Scientist: The target is a META domain-containing protein from Capnocytophaga. The site comprises a strand, its flanking loops and a helix.

Target sequence: MNKIKLTLFVLSAIFMQSCANQSTAKKEEATPQAETTTNKLPNPQLEGQWTILHIKGVKLVKNTHSIYMKVDLQKKTISGSDSCNNYTGMITTVTDSELVFSPVASTLRLCPEVEYDGAFHTALQETVSYKIEQDNLHLFNKEGEEVLTFLKKNEK

Starting minibinder: NLNFYFEFDEDFSEDEVIEGMEKVAKRFGFDFDPKNVPAFLQKLMMMPSKEKRKFLIELLEVLRGR

Folding the sequences together gives this model.
Amino acid sequence: MNKIKLTLFVLSAIFMQSCANQSTAKKEEATPQAETTTNKLPNPQLEGQWTILHIKGVKLVKNTHSIYMKVDLQKKTISGSDSCNNYTGMITTVTDSELVFSPVASTLRLCPEVEYDGAFHTALQETVSYKIEQDNLHLFNKEGEEVLTFLKKNEK
Amino acid sequence: NLNFYFEFDEDFSEDEVIEGMEKVAKRFGFDFDPKNVPAFLQKLMMMPSKEKRKFLIELLEVLRGR
Repeated sequence: MNKIKLTLFVLSAIFMQSCANQSTAKKEEATPQAETTTNKLPNPQLEGQWTILHIKGVKLVKNTHSIYMKVDLQKKTISGSDSCNNYTGMITTVTDSELVFSPVASTLRLCPEVEYDGAFHTALQETVSYKIEQDNLHLFNKEGEEVLTFLKKNEK
Repeated sequence: NLNFYFEFDEDFSEDEVIEGMEKVAKRFGFDFDPKNVPAFLQKLMMMPSKEKRKFLIELLEVLRGR
């Protein structure tokens, strides 16, 4: 019999419950805003593959060991490797500055020498905004701290 | 239906894996809801690598020892 193949793909469909618990903080200050938040277009340079340079809370990423994120703006997906497992997810918000991901689906491989995968996934899920400077992609949490830095991979 | 991807040599059913996760989660003192396995897997993915590895080793031992 073959290995059991379990993917967290369904996880992305249940995302909203956690966010709903937070809405109690302040609800009525906001007047109904139809959808002015979606008028800003994503930076087209986001499209493509990005290799990790820095993860917050990790001293020096000595080896950039195949941690990468591929962004598909047409499908609004991300995919890649955390150095051990492959992951996929949805982009739930993207504008010229905003970038928010769904919870991601991932494989559950056992890798004895991996160090950064937990920190990578934590930073990915904390991301709310981005900035591109030349070939560097900077992702930021809601406190404005840079949580991830990537280098654009040549598509050849 | 739940779609998970494990890299084990053995074949285990989805129900066996979920049951094993519940047992190991209990040992670790983690909350585990069998009706919301995806949420638990998210927490597992974001754990420090050492703790995640320890959980997966114990899960494999439970699955193989049964």

Colleague: All structures and effects here are computed predictions, and none has been confirmed by experiment.

Scientist: Binder M45 touches target L8, V104 and S106, while I57 rests against target L110. What does M45I+I57E do?

Colleague: It gives a better predicted binder, which becomes the current lead. The binder moves, I45 trades target L8 for H121, and E57 still meets L110. Branched isoleucine may fit well between strand and helix, though either edit could be responsible.

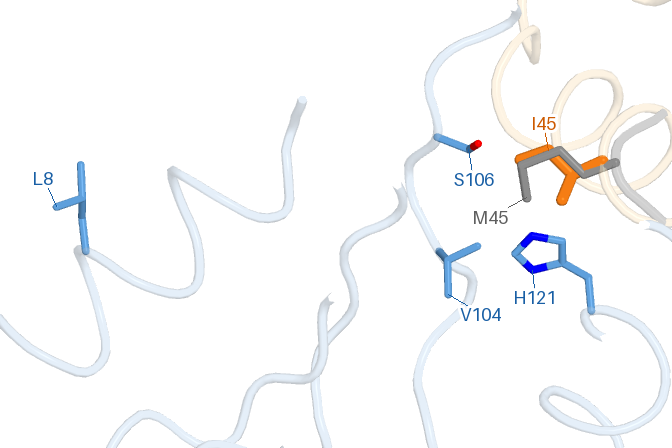
M45I near target L8, V104, S106 and H121, with the old side chain gray, the new one orange and target residues blue. Here and below, any dashes link polar atoms that lie close in one sampled model; the discussion ignores those that don't recur across predictions.

Scientist: And F6W+R53G? F6 grazes target L108, R109 and L110, and R53 leans on L110.

Colleague: Predicted affinity decreases. W6 finds no lasting partner, G53 only brushes L110, and binder L44 loses target L108. Glycine probably sacrifices both packing and helix stability.

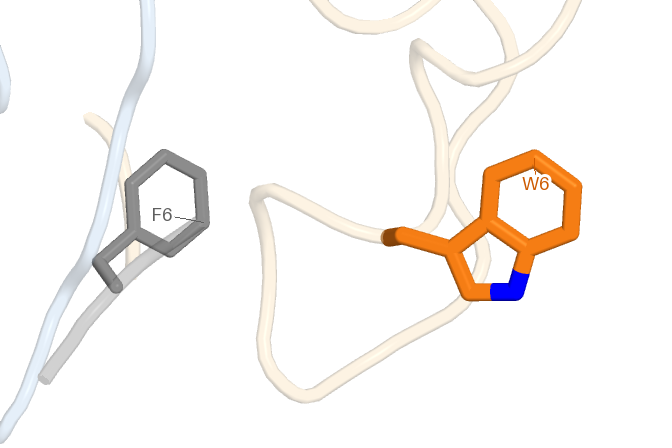
F6W, with no target residue near enough to draw.

Scientist: Y5 lies against target R109, which E7 only skims. What about Y5I+E7D?

Colleague: A predicted gain, and both edits carry forward. The binder resettles, with I5 touching target L108 and hydrogen-bonding to it backbone to backbone, while D7 forms a salt bridge with R109. Strand pairing and charge pairing may both contribute.

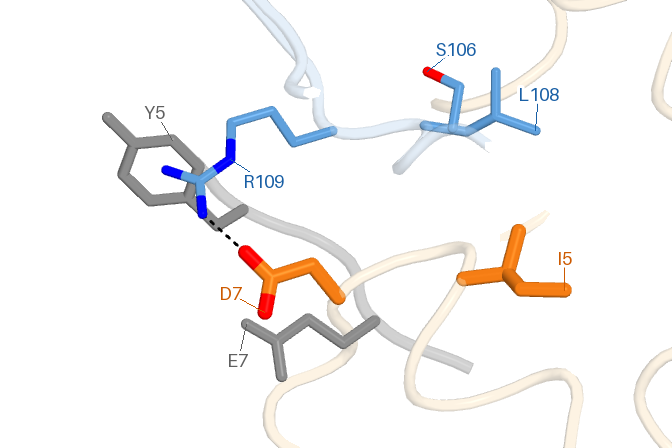
Y5I+E7D beside target S106, L108 and R109.

Scientist: Neither K23 nor F30 consistently touches the target. Does K23E+F30L matter?

Colleague: It is predicted to be harmful. Neither new residue engages the target, yet the binder moves and its I5 loses packing against target L108. Contacts at the edited positions don't explain this.

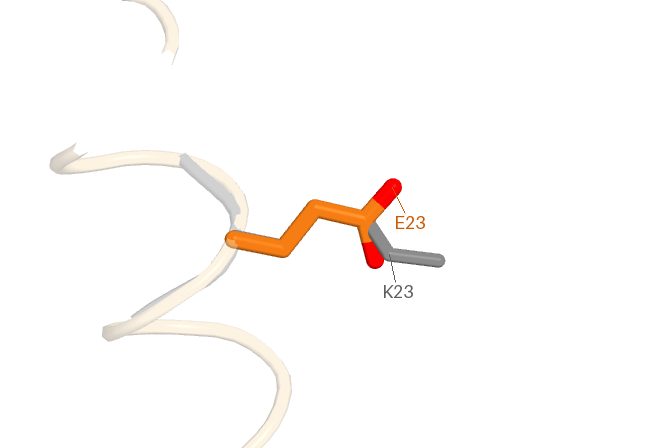
K23E, with no target residue within drawing range.

Scientist: L44 contacts target L108, and M46 lies along H121, T122 and Q125 of the target helix. How does L44F+M46Q fare?

Colleague: It is a large predicted loss. The model cannot place the binder reliably, so there are no contacts to interpret. The larger ring at 44 might crowd its surroundings.

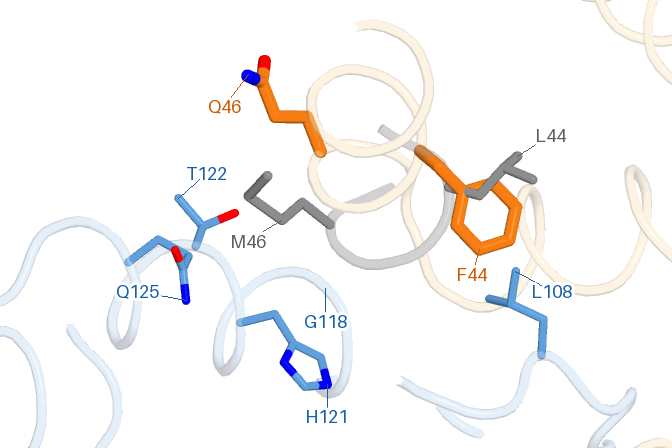
L44F+M46Q overlaid on the current lead's pose, near target L108, H121, T122 and Q125.

Scientist: What of Q42I+I45S? Q42 touches target P103 and hydrogen-bonds to the V104 backbone, while I45 meets target V104, S106 and H121.

Colleague: That candidate is less likely to bind, by the model. I42 disengages, and although S45 gains a backbone bond to S106, binder I5 loses its bond to L108 and M46 leaves H121 and Q125. Isoleucine's side chain cannot hydrogen-bond as glutamine's does, which may contribute.

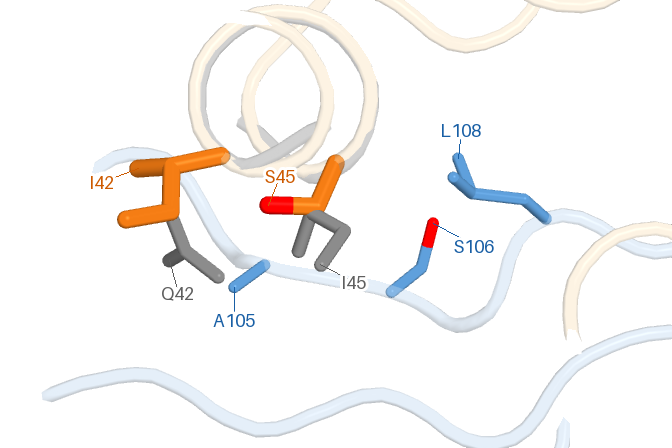
Q42I+I45S with target A105, S106 and L108.

Scientist: In the binder's third helix, S49 contacts target E115 and L56 contacts target L110. What happens with S49A+L56P?

Colleague: Predicted affinity decreases sharply, and no dependable arrangement emerges. Proline probably disrupts the helix, though losing the serine hydroxyl could also matter.

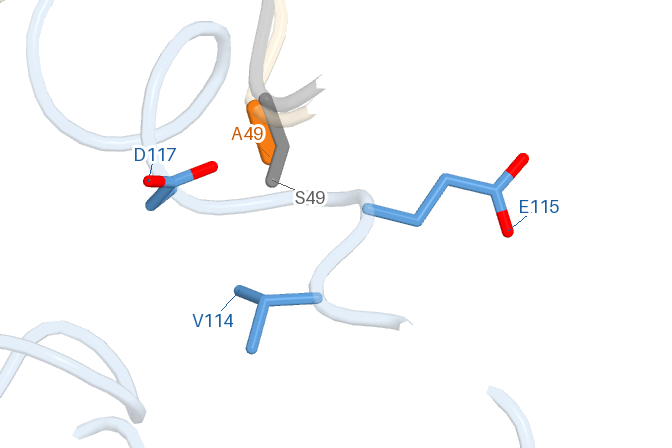
S49A overlaid on the current lead's pose, near target V114, E115 and D117.

Scientist: And L44H+I45S, replacing the leucine against target L108 and the isoleucine against V104, S106 and H121?

Colleague: A much poorer predicted binder. H44 hardly reaches L108, S45 keeps only H121, and binder Q42 loses its bond to V104. Polar side chains seem ill suited to this partly hydrophobic patch.

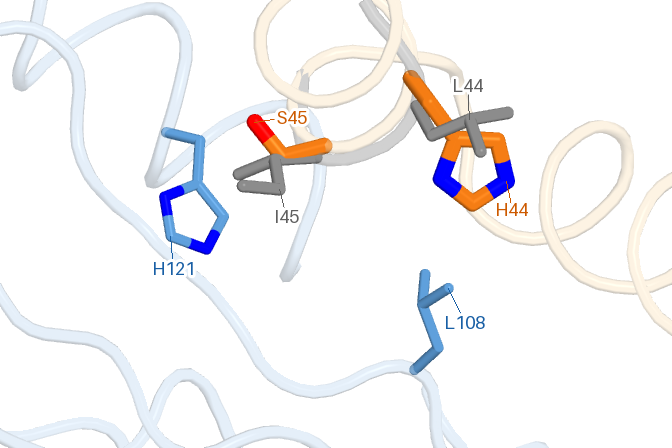
L44H+I45S beside target L108 and H121.

Scientist: I5V+I45V trims two isoleucines, one paired with target L108 and one touching target V104, S106 and H121. What follows?

Colleague: A large predicted loss. The binder shifts, V5 has no stable contact, and V45 retains just H121. Valine is also branched and hydrophobic, so reach may be what is missing at either position.

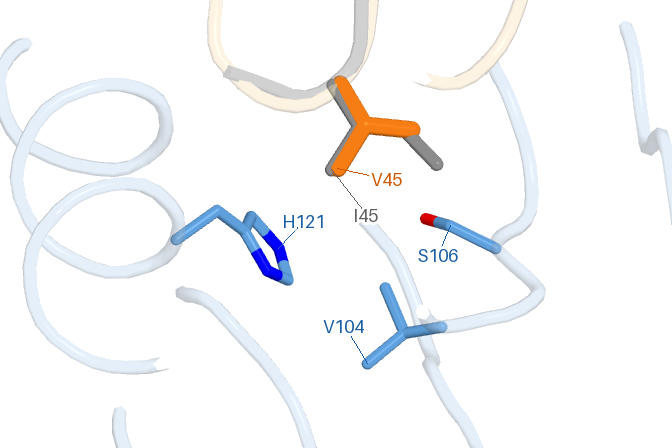
I45V with target V104, S106 and H121.

Scientist: How about I5Q+M46N? I5 pairs with target L108, and M46 spans target H121, T122 and Q125.

Colleague: It is predicted to be very harmful. Q5 disengages, N46 reaches only H121, and binder D7 loses its salt bridge to target R109. Glutamine may support the binder's strand less well, and asparagine may be too short.

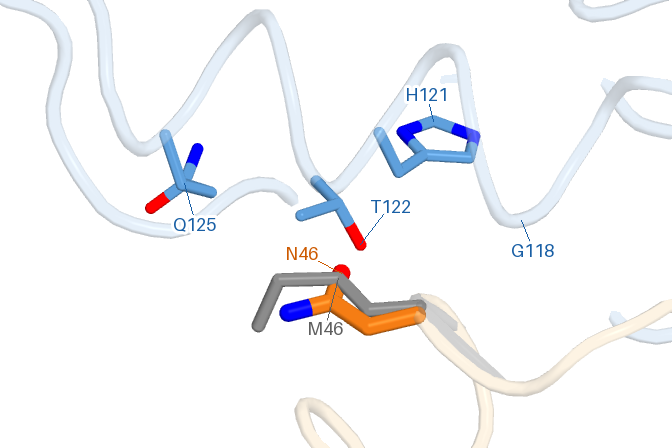
M46N facing target G118, H121, T122 and Q125.

Scientist: M46H+L56V changes that same methionine, plus the leucine against target L110. What is the result?

Colleague: It is far less likely to bind, by the model. Yet H46 keeps all of methionine's partners and adds hydrogen bonds to Q125 and the H121 backbone, while V56 still touches L110. The contacts offer no explanation, though valine's weak preference for helices might.

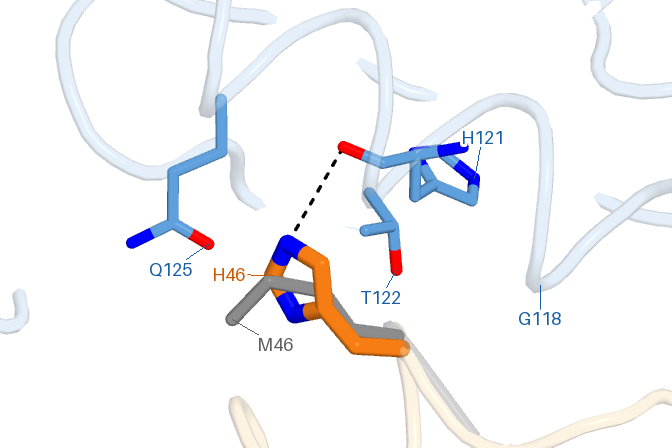
M46H facing target G118, H121, T122 and Q125.

Scientist: I5, D7 and L56 engage target L108, R109 and L110, respectively. What does I5V+D7A+L56F do?

Colleague: Predicted affinity falls steeply, leaving the binder's placement uncertain. Alanine cannot form the salt bridge, and the size changes may disturb packing, but these effects cannot be separated.

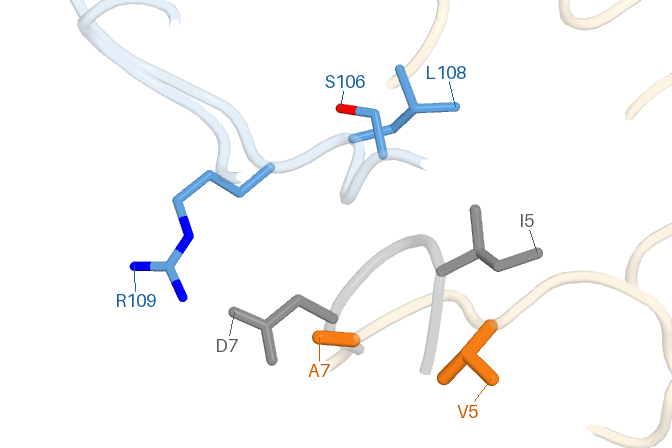
I5V+D7A overlaid on the current lead's pose, near target S106, L108 and R109.

Scientist: And D11P+P38N+M46Q? D11 and P38 have no regular partners, while M46 covers target H121, T122 and Q125.

Colleague: This is a better predicted binder and becomes the current lead. Q46 touches H121 and T122, with a backbone hydrogen bond to T122. P11 grazes target I4, and N38 stays free. As the binder moves, its N3 pairs with the target S106 backbone and its F4 meets S106, while I5 and L44 give up packing against L108. The added strand pairing may help, but no single edit can be credited. Evidently Q46 is tolerated in this combination.

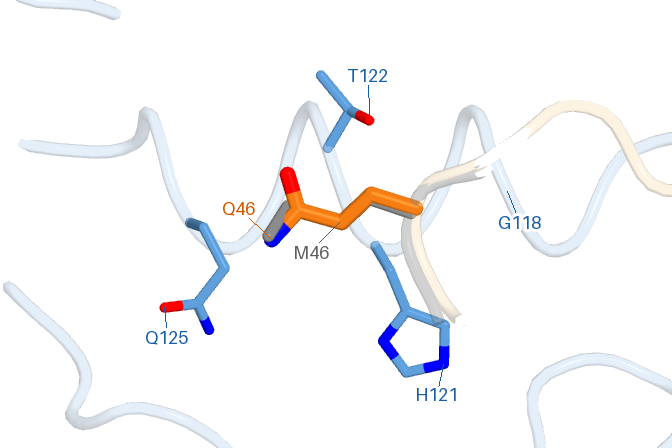
M46Q facing target G118, H121, T122 and Q125.

Scientist: K52 forms a salt bridge with target D117, and R53 now touches target P112. What about K52Y+R53I?

Colleague: A large predicted loss. Y52 contacts target L108 and hydrogen-bonds to N85 and the R109 backbone, while I53 meets L110. These probably fail to compensate for losing the salt bridge and binder D7's backbone bond to L108.

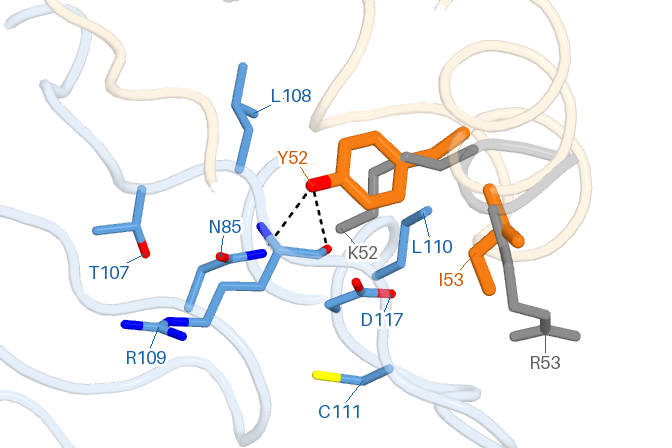
K52Y+R53I among target N85, L108, R109, L110 and D117.

Scientist: F4 touches target S106 and L108, F6 touches L108, and Q46 meets H121 and T122. How does F4Y+F6M+Q46L fare?

Colleague: It is a much poorer predicted binder. L46 contacts H121 and Q125, but Y4 and M6 only skim the target strand, and binder N3 and I5 lose their backbone bonds to S106. The phenylalanines may hold the paired strands in position.

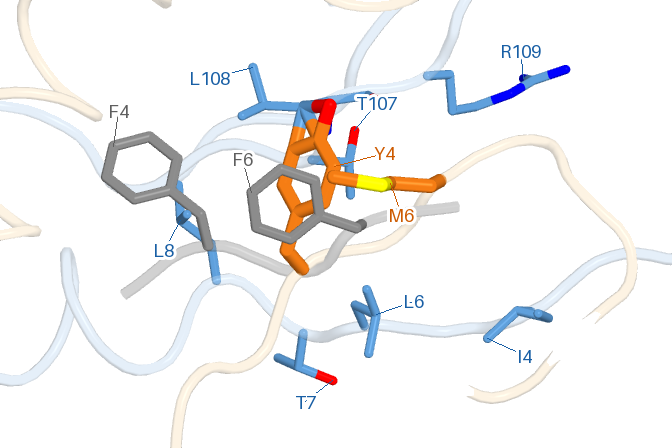
F4Y+F6M with target residues including L6, L8, L108 and R109.

Scientist: Neither D9 nor G65 has a persistent target contact. Does D9G+G65A change anything?

Colleague: It is predicted to be helpful, and both edits are kept. Neither new residue engages the target, but the binder adjusts and its F8 reaches target L110. Glycine might free the loop and alanine steady the helix, although that is speculative.

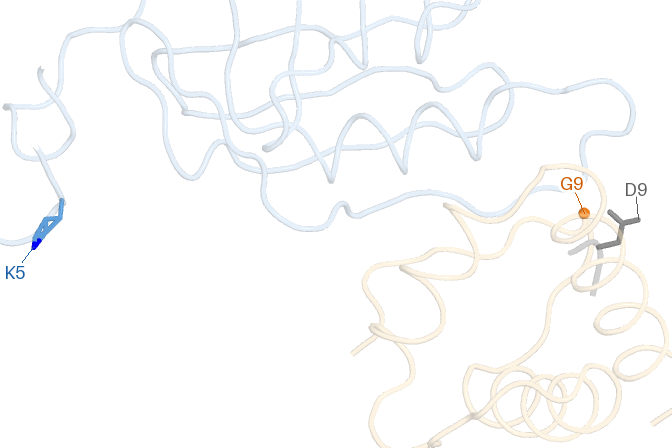
D9G near target K5.

Scientist: N1 lacks a stable target partner, as does L44 in the current lead. What about N1S+L44F?

Colleague: Predicted affinity decreases greatly, with no trustworthy placement. Both candidates containing L44F end this way, suggesting that the ring disturbs local packing, although it never appears alone.

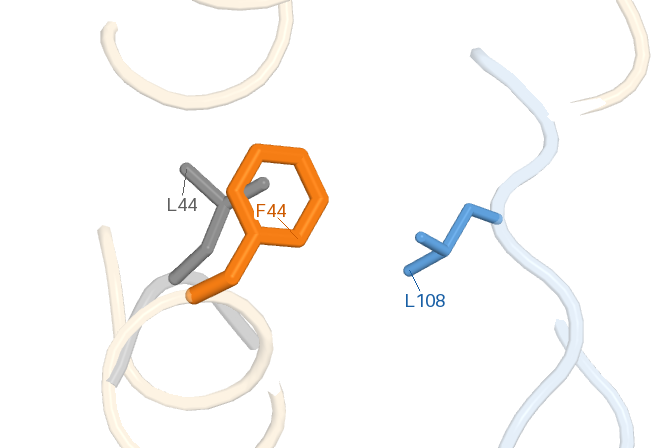
L44F near target L108.

Scientist: Which design is best overall?

Colleague: The current lead, carrying Y5I+E7D+D9G+D11P+P38N+M45I+M46Q+I57E+G65A. It is a far better predicted binder than the start, with a confidently modelled interface.

Its sequence: NLNFIFDFGEPFSEDEVIEGMEKVAKRFGFDFDPKNVNAFLQKLIQMPSKEKRKFLEELLEVLRAR

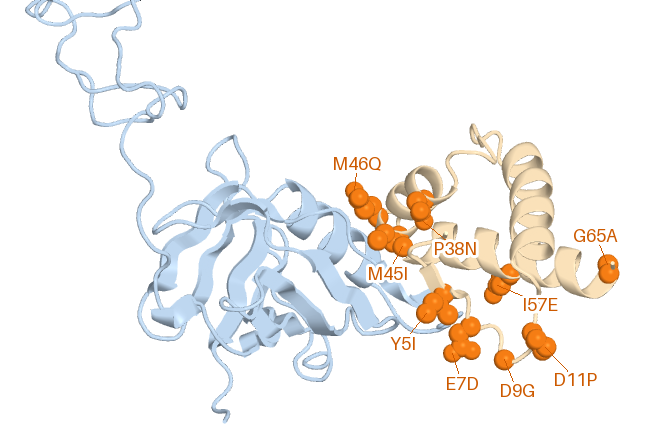
The final complex, with the target pale blue, the binder pale orange and side chains that differ from the start as orange spheres.

Scientist: So what does this target want from a binder?

Colleague: The predictions favor a strand whose backbone, at binder positions 3, 5 and 7, pairs with target S106 and L108. It carries isoleucine at 5, phenylalanines at 4 and 6, and aspartate at 7 beside target R109. In the binder's second helix, they favor Q42 bonding to the target V104 backbone, hydrophobic I45 against H121, and a long, flexible glutamine or methionine at 46. In the third, they favor small, polar S49 and positive K52 at target D117, R53 near P112, and L56 against L110.

Because the edits come in groups, individual preferences remain inferences. The predictions argue against shortening the isoleucines at 5 and 45, putting phenylalanine or histidine at 44, placing glycine or proline at the third helix's contacts, and trading away the D117 salt bridge for other contacts.